Editing a minibinder against a Flavobacterium thioredoxin family protein

The target is a thioredoxin family protein from Flavobacterium: MKKLLLLIILTVSTAAPGQEYRISFDTLTEKMQQEPRHILIKIETVWCSICKMQDKQIESDEELKDLLSSKVYFITFDAETTETITFANNSYRFIPNAKGKGSHELATALGCTDNAYPMWILLSEGYEIKGTFKGFVKSDALKEILQKL

The starting binder is: QEMLTFEQLQAQFSQFNQLIQRLFQEYIELAQDEDADEEEIEELLELIIEMQNDFKEFIAEQIQLYQEAAQ

In silico complex, binder last:
């Protein structure tokens, strides 16, 4: 009993520490019904080097991670995903173009039209866009915004 | 690390140069401000240096991928 409890605590301590401050679109609707919050979406791509620098700055700042997990629902979104996404009771899909590449309807709907990543979207508890920003955001600036929510 | 196309690399380089120019301009403005917090100035300089090192590593990885693909 006590030894089994220690094993459970140890495994929890070593599991993916950075994922606690992010959620997925799949869980957002239920979480918003249970506890409404502002939603912060970072739109990125897998090839975006500045997005990786942004991720590194977030991961190194425990206060910022605490604010992201408590003040908003924080979602990172690959603008080039081919998966269908449900957001705000709407379904968004990947739209292929004639060259075999394409665009995701959700990225377009959020105003991401010029491939400038990362792009930040802050939404209210009512899913209204409150602000957008393109590019790297310093951790102190993110913390200041999150503390005022 | 995925090997980027030449166009993607050019875009990354351009976007990184714009970012560094913006941060360095902010650093100059803080360093000229008599009321600026010296710790804030130092932290901004450290961020600029860290980002330059990160981008250097990113470029080095891409060069290695291109060299391997040429063999």
């Amino acid at each position: 009993m006590k030894k089994l409890l220690l094993l459970i605590i140890l495994t929890v301590s070593t599991a993916a520490p950075g994922q606690e401050y992010r959620i997925s679109f799949d869980t957002l609707t239920e979480k918003m019904q249970q506890e409404p919050r502002h939603i912060l979406i970072k739109i990125e791509t897998v090839w975006c080097s500045i997005c990786k620098m942004q991720d590194k700055q977030i991961e190194s700042d425990e206060e910022l991670k605490d604010l992201l997990s408590s003040k908003v629902y924080f979602i990172t979104f690959d603008a080039e995903t081919t998966e269908t996404i449900t957001f705000a009771n709407n379904s968004y899909r990947f739209i292929p173009n004639a060259k075999g590449k394409g665009s995701h309807e959700l990225a377009t709907a959020l105003g991401c039209t010029d491939n400038a990543y990362p792009m930040w979207i802050l939404l209210s508890e009512g899913y209204e866009i409150k602000g957008t920003f393109k590019g790297f955001v310093k951790s102190d600036a993110l913390k200041e915004i999150l503390q005022k929510l | 690390q995925e090997m980027l196309t030449f166009e993607q690399l050019q875009a990354q380089f351009s976007q990184f140069n714009q970012l560094i120019q913006r941060l360095f301009q902010e650093y100059i403005e803080l360093a000229q401000d008599e009321d600026a917090d010296e710790e804030e100035i130092e932290e901004l300089l450290e961020l600029i240096i860290e980002m330059q090192n990160d981008f250097k590593e990113f470029i080095a990885e891409q060069i290695q991928l291109y060299q391997e693909a040429a063999q």

All structures and binding effects here come from computation, and none has been measured.

1. The first mutant changes the binder's glutamine 21 to glutamate, leucine 47 to glutamate and aspartate 54 to glutamate. Per the model, this probably lowers affinity. Leu47, on the binder's second helix, lies against the target's Gln57, Phe136 and Lys138, whereas glutamate only hydrogen-bonds to Gln57. Position 21 has no stable contact either way, and position 54 keeps its salt bridge to target Lys56 but leaves Met53. Lost nonpolar packing is a likely cause, and the starting binder remains the working design.

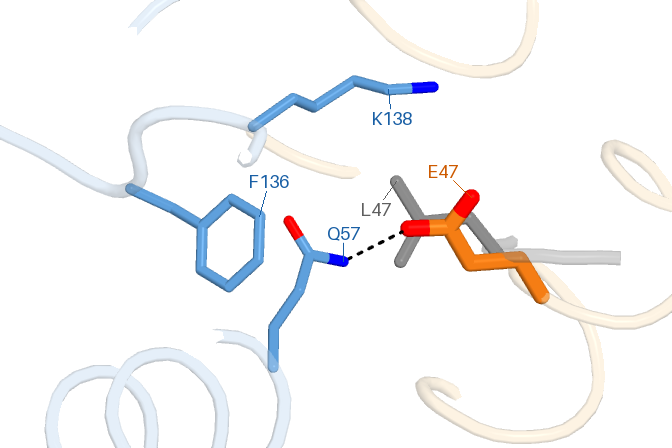
Leucine 47 to glutamate near target Gln57, Phe136 and Lys138, with the old side chain gray, the new one orange and target residues blue. These views use one predicted model apiece and draw its polar contacts as dashes; only those that persist from model to model count as bonds in the text.

2. With glutamate 2 to proline, glutamine 8 to arginine and leucine 44 to glutamine, predicted binding improves. All three old residues only graze the target. Now Pro2, in the binder's opening loop, rests on target Val46 and Trp47, while Arg8, on the first helix, lies against Trp47 and forms a salt bridge with Glu80. On the second helix, Gln44 hydrogen-bonds to target Lys138. Any of these could contribute, and all three edits enter the working design.

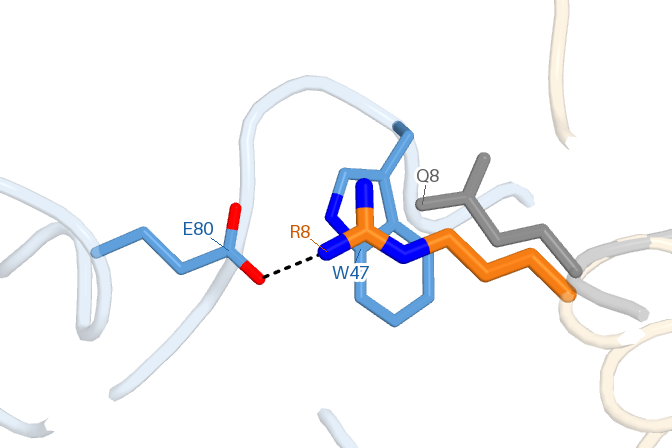
Glutamine 8 to arginine, beside target Trp47 and Glu80.

3. The mutant carrying leucine 4 to serine and methionine 51 to glutamine is predicted to perform far worse than the working design. Leu4, in the opening loop, normally covers target Trp47, and Met51, on the second helix, nestles against target Met53, Gln57 and Phe136. The model cannot place the mutant reliably, so its contacts are unknown. Making both side chains polar plausibly removes two hydrophobic anchors at once. Neither edit is kept.

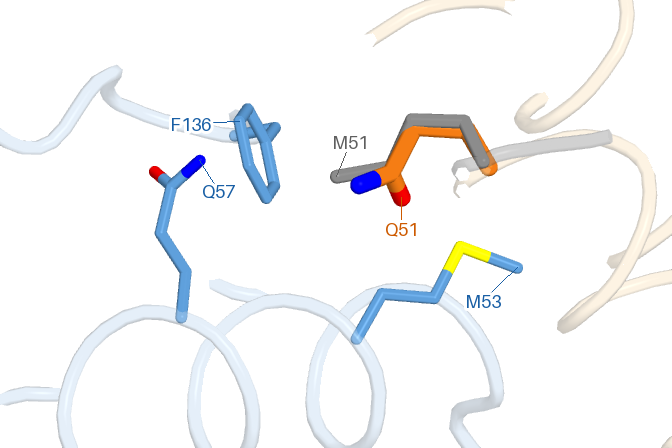
Methionine 51 to glutamine, with target Met53, Gln57 and Phe136.

4. Next come glutamine 15 to asparagine, phenylalanine 16 to methionine and leucine 23 to tyrosine, all on the first helix. Judged against the working design, the modelled hold is much looser. The shorter Asn15 loses a hydrogen bond to the backbone of target Asn115. Met16 keeps target Met53 and adds Ile50, and Tyr23 settles against Phe136 and Lys138, but binder Arg22 and Phe55 lose their contacts. The added packing apparently cannot make up for these losses, so the edits are dropped.

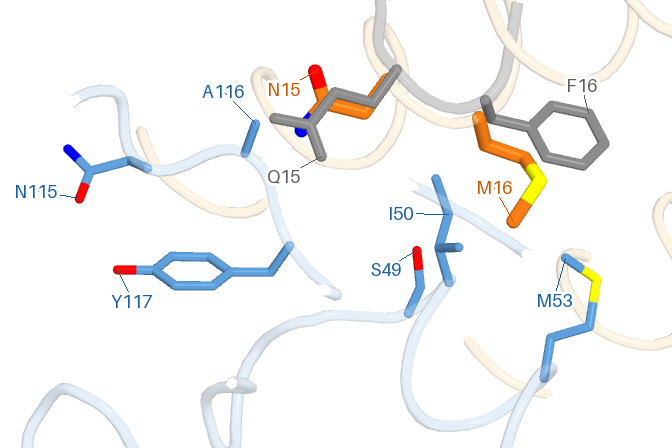
Phenylalanine 16 to methionine and glutamine 15 to asparagine, near target Ile50, Met53 and Asn115.

5. Changing glutamine 15 to tyrosine and aspartate 54 to leucine makes the binder less sticky in the prediction. Tyr15 preserves the bond to target Asn115 and adds contact with Ala116. Leu54 sits on target Met53 and Lys56 as aspartate does, but has no charge to pair with the lysine. That missing salt bridge is the most visible suspect. The working design stays as it is.

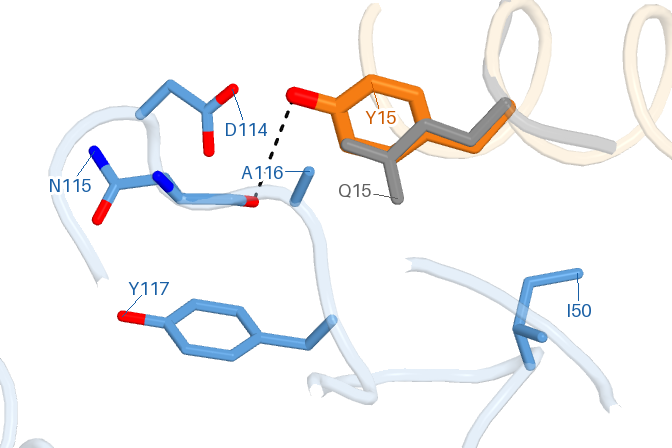
Glutamine 15 to tyrosine, near target Asn115, Ala116 and Tyr117.

6. Glutamine 44 to methionine, glutamate 50 to aspartate and phenylalanine 55 to leucine together lower predicted affinity sharply. Each loosens a contact from the second helix. Met44 cannot replace the hydrogen bond to target Lys138, Asp50 no longer reaches Gln57, and Leu55 comes away from Met53. The last two edits look conservative, but side-chain length seems to matter here. All three are discarded.

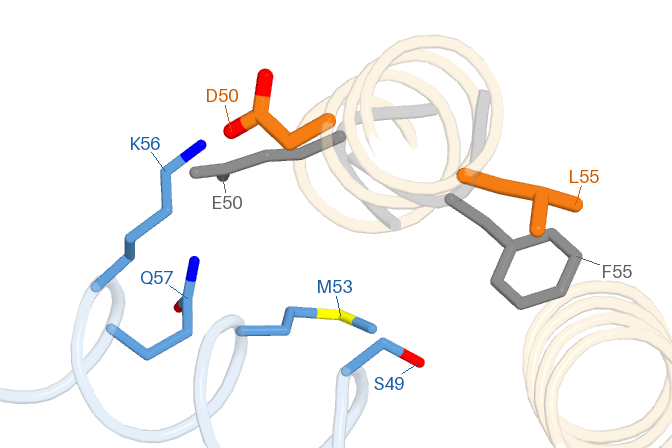
Glutamate 50 to aspartate and phenylalanine 55 to leucine, facing target Met53, Lys56 and Gln57.

7. With arginine 8 to glutamate and phenylalanine 16 to leucine, computed binding weakens greatly. Glu8 abandons target Trp47 and Glu80 and pairs with Lys101 instead, perhaps because the two acids repel. Leu16 touches target Ile50 and Met53, but binder Phe55 loses Met53, as it does in mutant 4. The ring of Phe16 may help position its neighbor on the other helix. Neither edit carries forward.

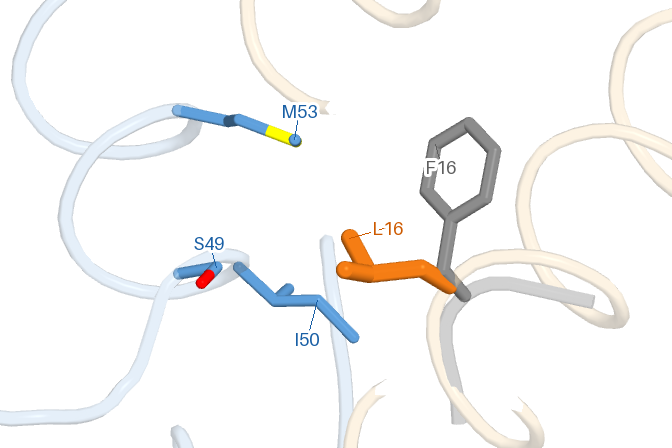
Phenylalanine 16 to leucine, near target Ser49, Ile50 and Met53.

8. The variant with arginine 8 to tryptophan, methionine 51 to leucine and phenylalanine 55 to tryptophan is expected to fall far short of the working design. Trp8 meets target Trp47 but gives up the salt bridge, and binder Leu4 and Gln12 stop packing on that ring. Leu51 retains methionine's partners, while Trp55 only brushes target Ser49 and Met53. The larger rings may crowd their surroundings, and the mutant is set aside.

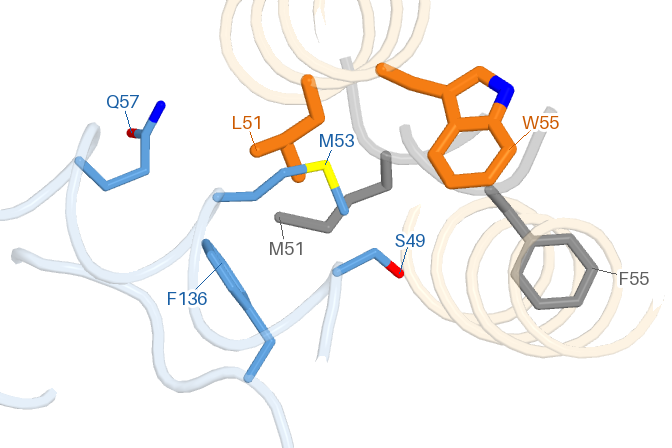
Methionine 51 to leucine and phenylalanine 55 to tryptophan, with target Ser49, Met53, Gln57 and Phe136.

9. After arginine 8 to phenylalanine, glutamate 26 to aspartate and glutamine 44 to histidine, the predicted grip is much looser. Asp26 and His44 preserve their bonds to target Lys138. Phe8 keeps target Trp47 but not Glu80, and binder Leu4 and Gln12 again leave Trp47, with Gln12 also losing the backbone of Ser49. This points toward disruption around the tryptophan. The working design is unchanged.

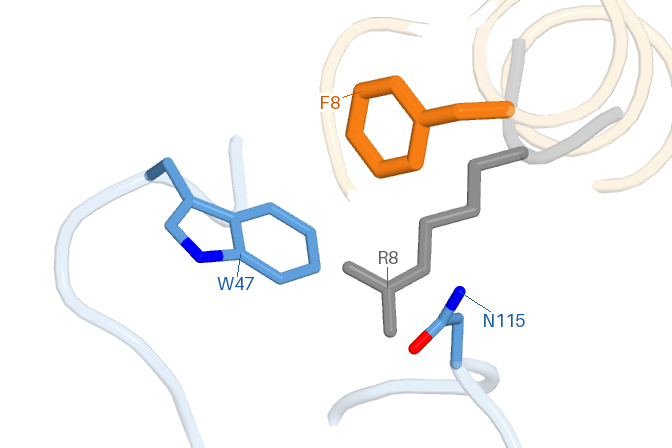
Arginine 8 to phenylalanine near target Trp47 and Asn115, with the old binder laid onto the new pose.

10. Phenylalanine 6 to aspartate, arginine 8 to glutamine and isoleucine 59 to valine leave the modelled binder about as sticky as before. Positions 6 and 59, one on each helix, make no lasting target contact in either form. Gln8 still lies against target Trp47 without the salt bridge to Glu80, suggesting that this bridge is dispensable. With no clear gain, the edits are not adopted.

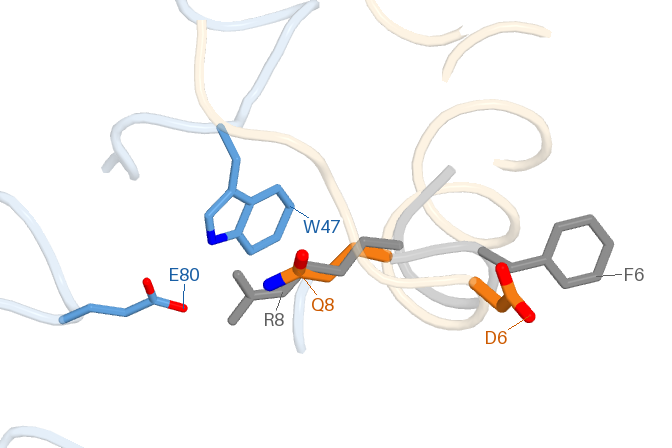
Arginine 8 to glutamine and phenylalanine 6 to aspartate, with target Trp47 and Glu80.

11. Per the model, leucine 4 to glutamate, phenylalanine 16 to leucine and aspartate 54 to serine probably cut affinity substantially. Glu4 leaves target Trp47 for Asn97 and Lys101, and binder Pro2 loses Trp47 too. Leu16 trades target Met53 for Ile50, binder Phe55 also leaves Met53, and Ser54 cannot form the salt bridge to Lys56. New contacts from binder Gln12 and Gln15 seem a poor exchange, and the edits are rejected.

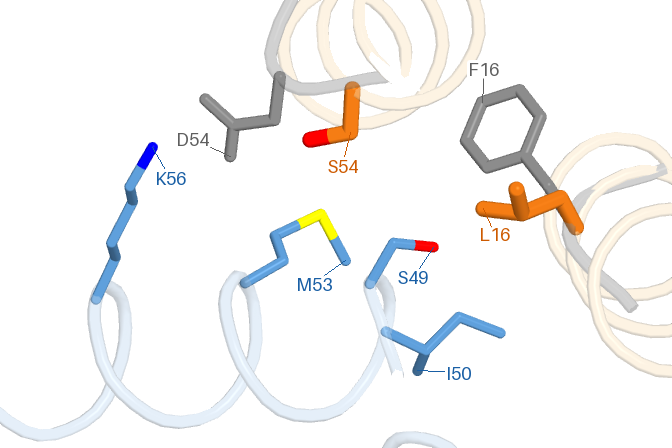
Phenylalanine 16 to leucine and aspartate 54 to serine, near target Ile50, Met53 and Lys56.

12. With arginine 8 to glutamate, leucine 47 to glutamate and methionine 51 to isoleucine, predicted binding drops steeply. Glu8 again turns from target Trp47 and Glu80 to Lys101. Glu47 swaps packing on target Phe136 and Lys138 for a hydrogen bond to Gln57, while Ile51 and the unedited Glu50 both lose Gln57. Acids appear ill suited to replacing side chains that cover aromatic rings. Nothing is carried forward.

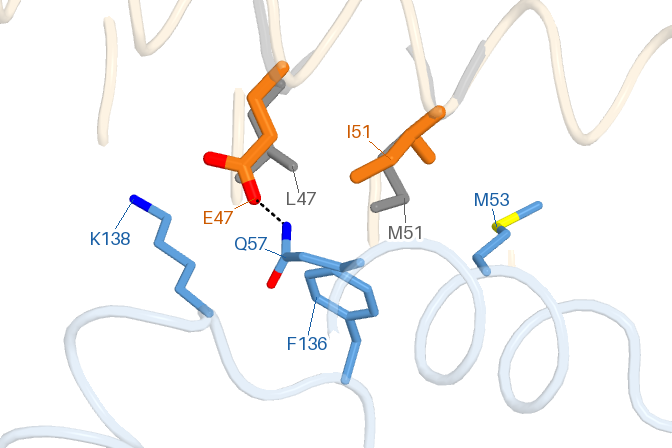
Methionine 51 to isoleucine and leucine 47 to glutamate, with target Met53, Gln57, Phe136 and Lys138.

13. The mutant with arginine 8 to leucine and phenylalanine 55 to arginine does far worse than the working design in the model. Leu8 touches target Trp47 and Asn115 in place of Trp47 and Glu80, while binder Gln12 loses its hydrogen bonds to Ser49. Arg55 has no stable partner, plausibly because a charged group is a poor match for target Met53. Both edits are dropped.

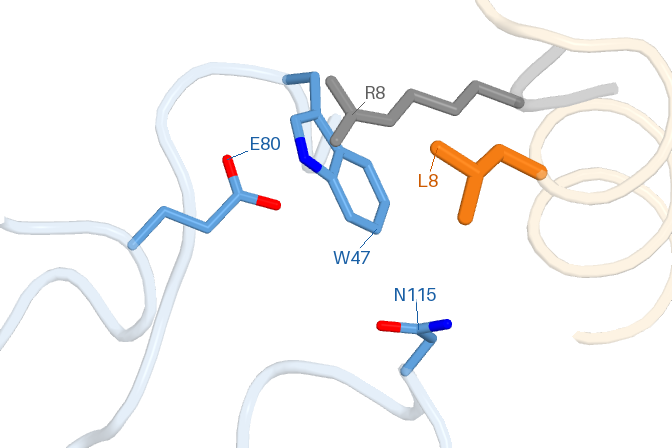
Arginine 8 to leucine, near target Trp47, Glu80 and Asn115.

14. Given glutamine 1 to asparagine, arginine 22 to methionine and leucine 47 to isoleucine, the computed hold is far looser. Asn1 hydrogen-bonds to target Lys52, which Gln1 only skims in this comparison. However, Met22 loses the first helix's bond to the backbone of target Phe136, and Ile47 comes off Phe136 and Lys138. Isoleucine branches closer to the backbone than leucine, so shape may matter as much as hydrophobicity. The working design stands.

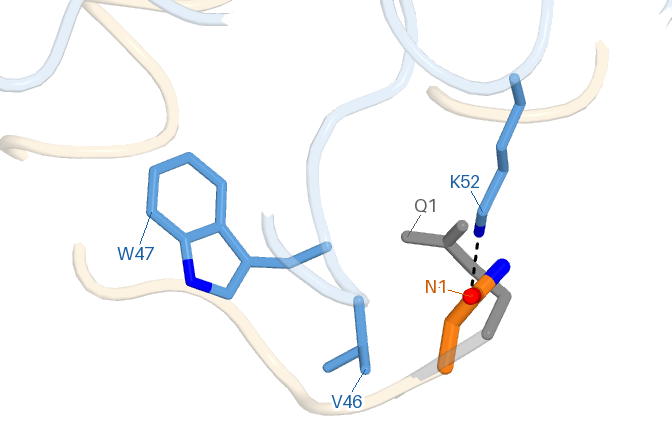
Glutamine 1 to asparagine, beside target Val46, Trp47 and Lys52.

15. Leucine 4 to histidine, glutamate 26 to glycine and glutamine 44 to tryptophan render the binder much less sticky by prediction. His4 moves from target Trp47 to Lys101, and binder Pro2 also leaves Trp47. Gly26 erases a salt bridge to target Lys138, and Trp44 leans on that lysine without glutamine's hydrogen bond. Glycine may also destabilize the first helix. Both ends of the interface appear to suffer, and none of the edits is kept.

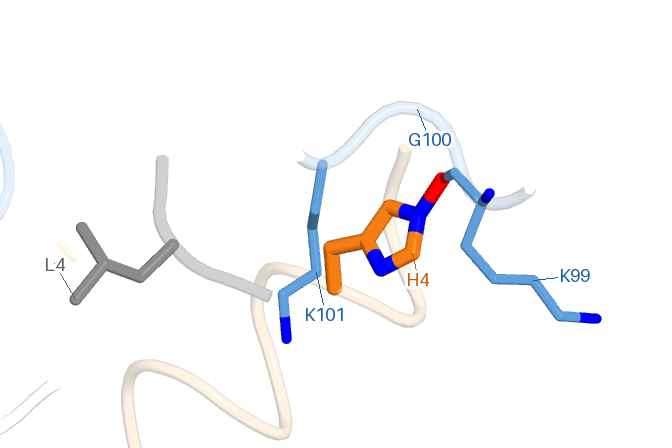
Leucine 4 to histidine near target Lys99, Gly100 and Lys101, with the old binder laid onto the new pose.

16. According to the model, isoleucine 20 to methionine and glutamate 43 to lysine probably boost affinity. Position 20, on the first helix, stays clear of the target. On the second helix, Glu43 sits close to the like-charged target Asp140, and lysine turns that repulsion into a salt bridge. This is the likelier explanation, though neither edit is tested alone. Both join the working design.

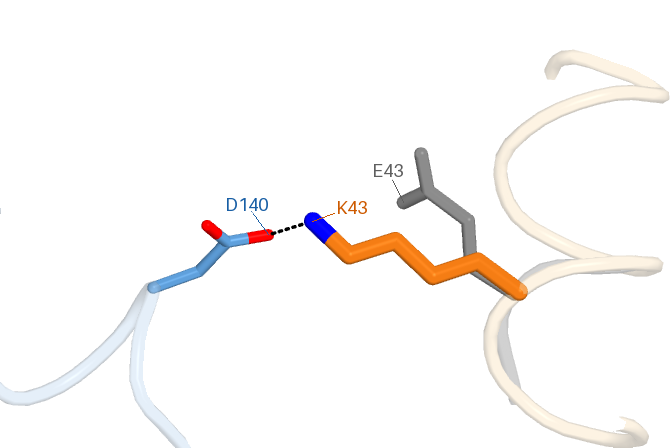
Glutamate 43 to lysine, beside target Asp140.

17. With arginine 8 to phenylalanine and leucine 23 to alanine, expected binding weakens markedly. Ala23 gives up only a glancing touch on target Lys138. Phe8 loses the bridge to target Glu80 and repeats the pattern of mutant 9, with binder Leu4 and Gln12 leaving Trp47 and Gln12 losing the Ser49 backbone. Binder Phe58 gains target Trp47 and Lys52, apparently without compensating. The edits are discarded.

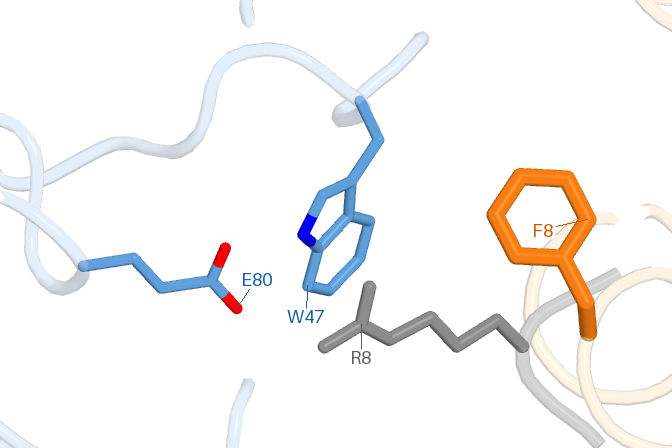
Arginine 8 to phenylalanine, with target Trp47 and Glu80.

18. The variant with glutamine 1 to isoleucine and leucine 19 to phenylalanine is predicted to trail the working design by a wide margin. Gln1, now hydrogen-bonded to target Lys52, gives way to packing on Trp47, Ser49 and Lys52. Phe19 keeps leucine's partners, target Ile50 and Phe136, but binder Leu47 loses Gln57 and Glu50 loses its salt bridge to Lys56. The bigger ring may nudge the second helix, though the contacts do not fully explain so large a drop. Neither edit is retained.

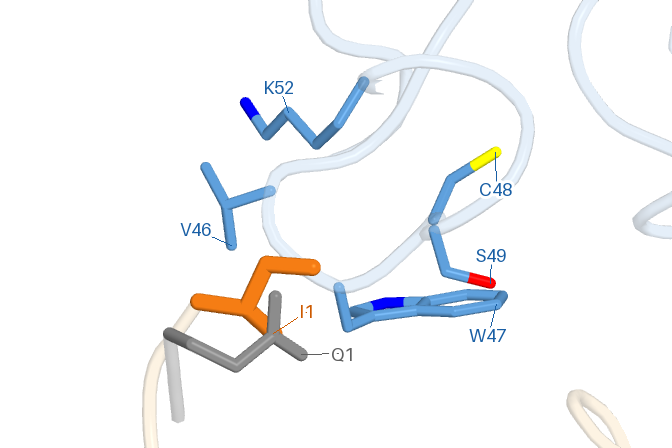
Glutamine 1 to isoleucine, near target Trp47, Ser49 and Lys52.

19. With glutamine 12 to asparagine, leucine 19 to tyrosine and arginine 22 to phenylalanine, the modelled hold is looser than the working design's. Asn12 still hydrogen-bonds to target Ser49 and adds the Trp47 backbone, but it and binder Pro2 no longer pack on that tryptophan. Tyr19 keeps target Phe136 but loses Ile50, and Phe22 cannot supply arginine's bond to the Phe136 backbone. These losses along the first helix may add up, and the edits are dropped.

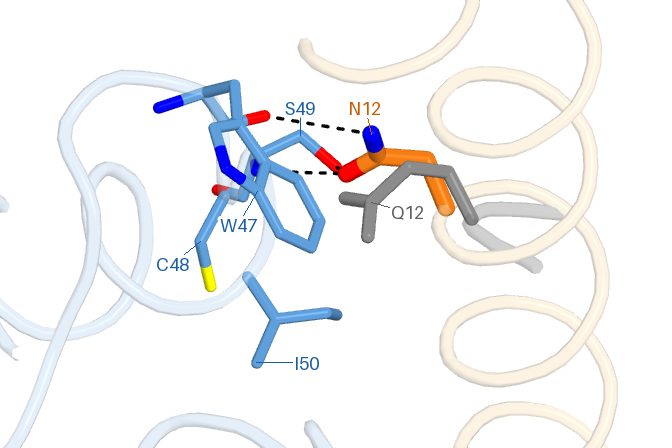
Glutamine 12 to asparagine, near target Trp47, Cys48, Ser49 and Ile50.

The best design overall is mutant 16, which has a confidently modelled interface and is predicted to bind far better than the start. It combines glutamate 2 to proline, glutamine 8 to arginine, isoleucine 20 to methionine, glutamate 43 to lysine and leucine 44 to glutamine.

Its sequence is: QPMLTFERLQAQFSQFNQLMQRLFQEYIELAQDEDADEEEIEKQLELIIEMQNDFKEFIAEQIQLYQEAAQ

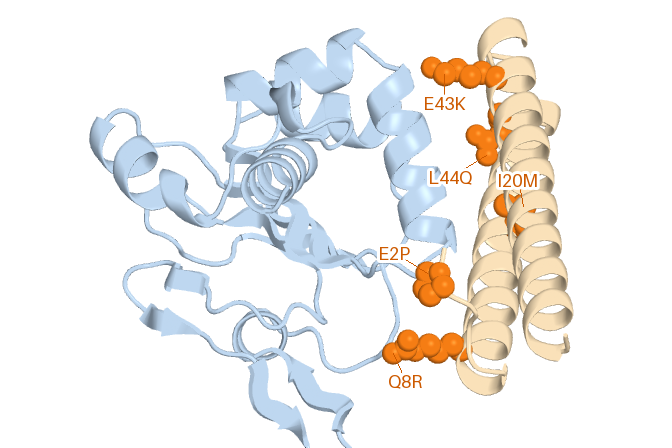
The whole final complex, with the target pale blue, the binder pale orange and side chains that differ from the start as orange spheres.

For this target, the predictions favor covering Trp47 with several cooperating binder residues: Pro2, Leu4, a long polar side chain such as arginine or glutamine at position 8, and Gln12, which also bonds to target Ser49. They favor closely fitted hydrophobic residues over target Ile50, Met53 and Phe136, supplied by binder Phe16, Leu19, Leu47, Met51 and Phe55.

Around these, the model prefers complementary charges and hydrogen-bond partners. Binder Glu50 and Asp54 face target Lys56, Glu26 and Gln44 meet Lys138, and Lys43 pairs with Asp140, while Gln15 and Arg22 bond to the backbone of target loops.

Most edits are tested in groups, so the cautions are inferences. The predictions argue against acids at binder positions 8, 43 and 47, hydrophobic or aromatic residues at 8, polar replacements for Leu4, and larger rings at 19. Even similar-looking swaps at 16, 47 and 55 accompany large predicted losses, so preserving the existing fit looks more promising than adding bulk.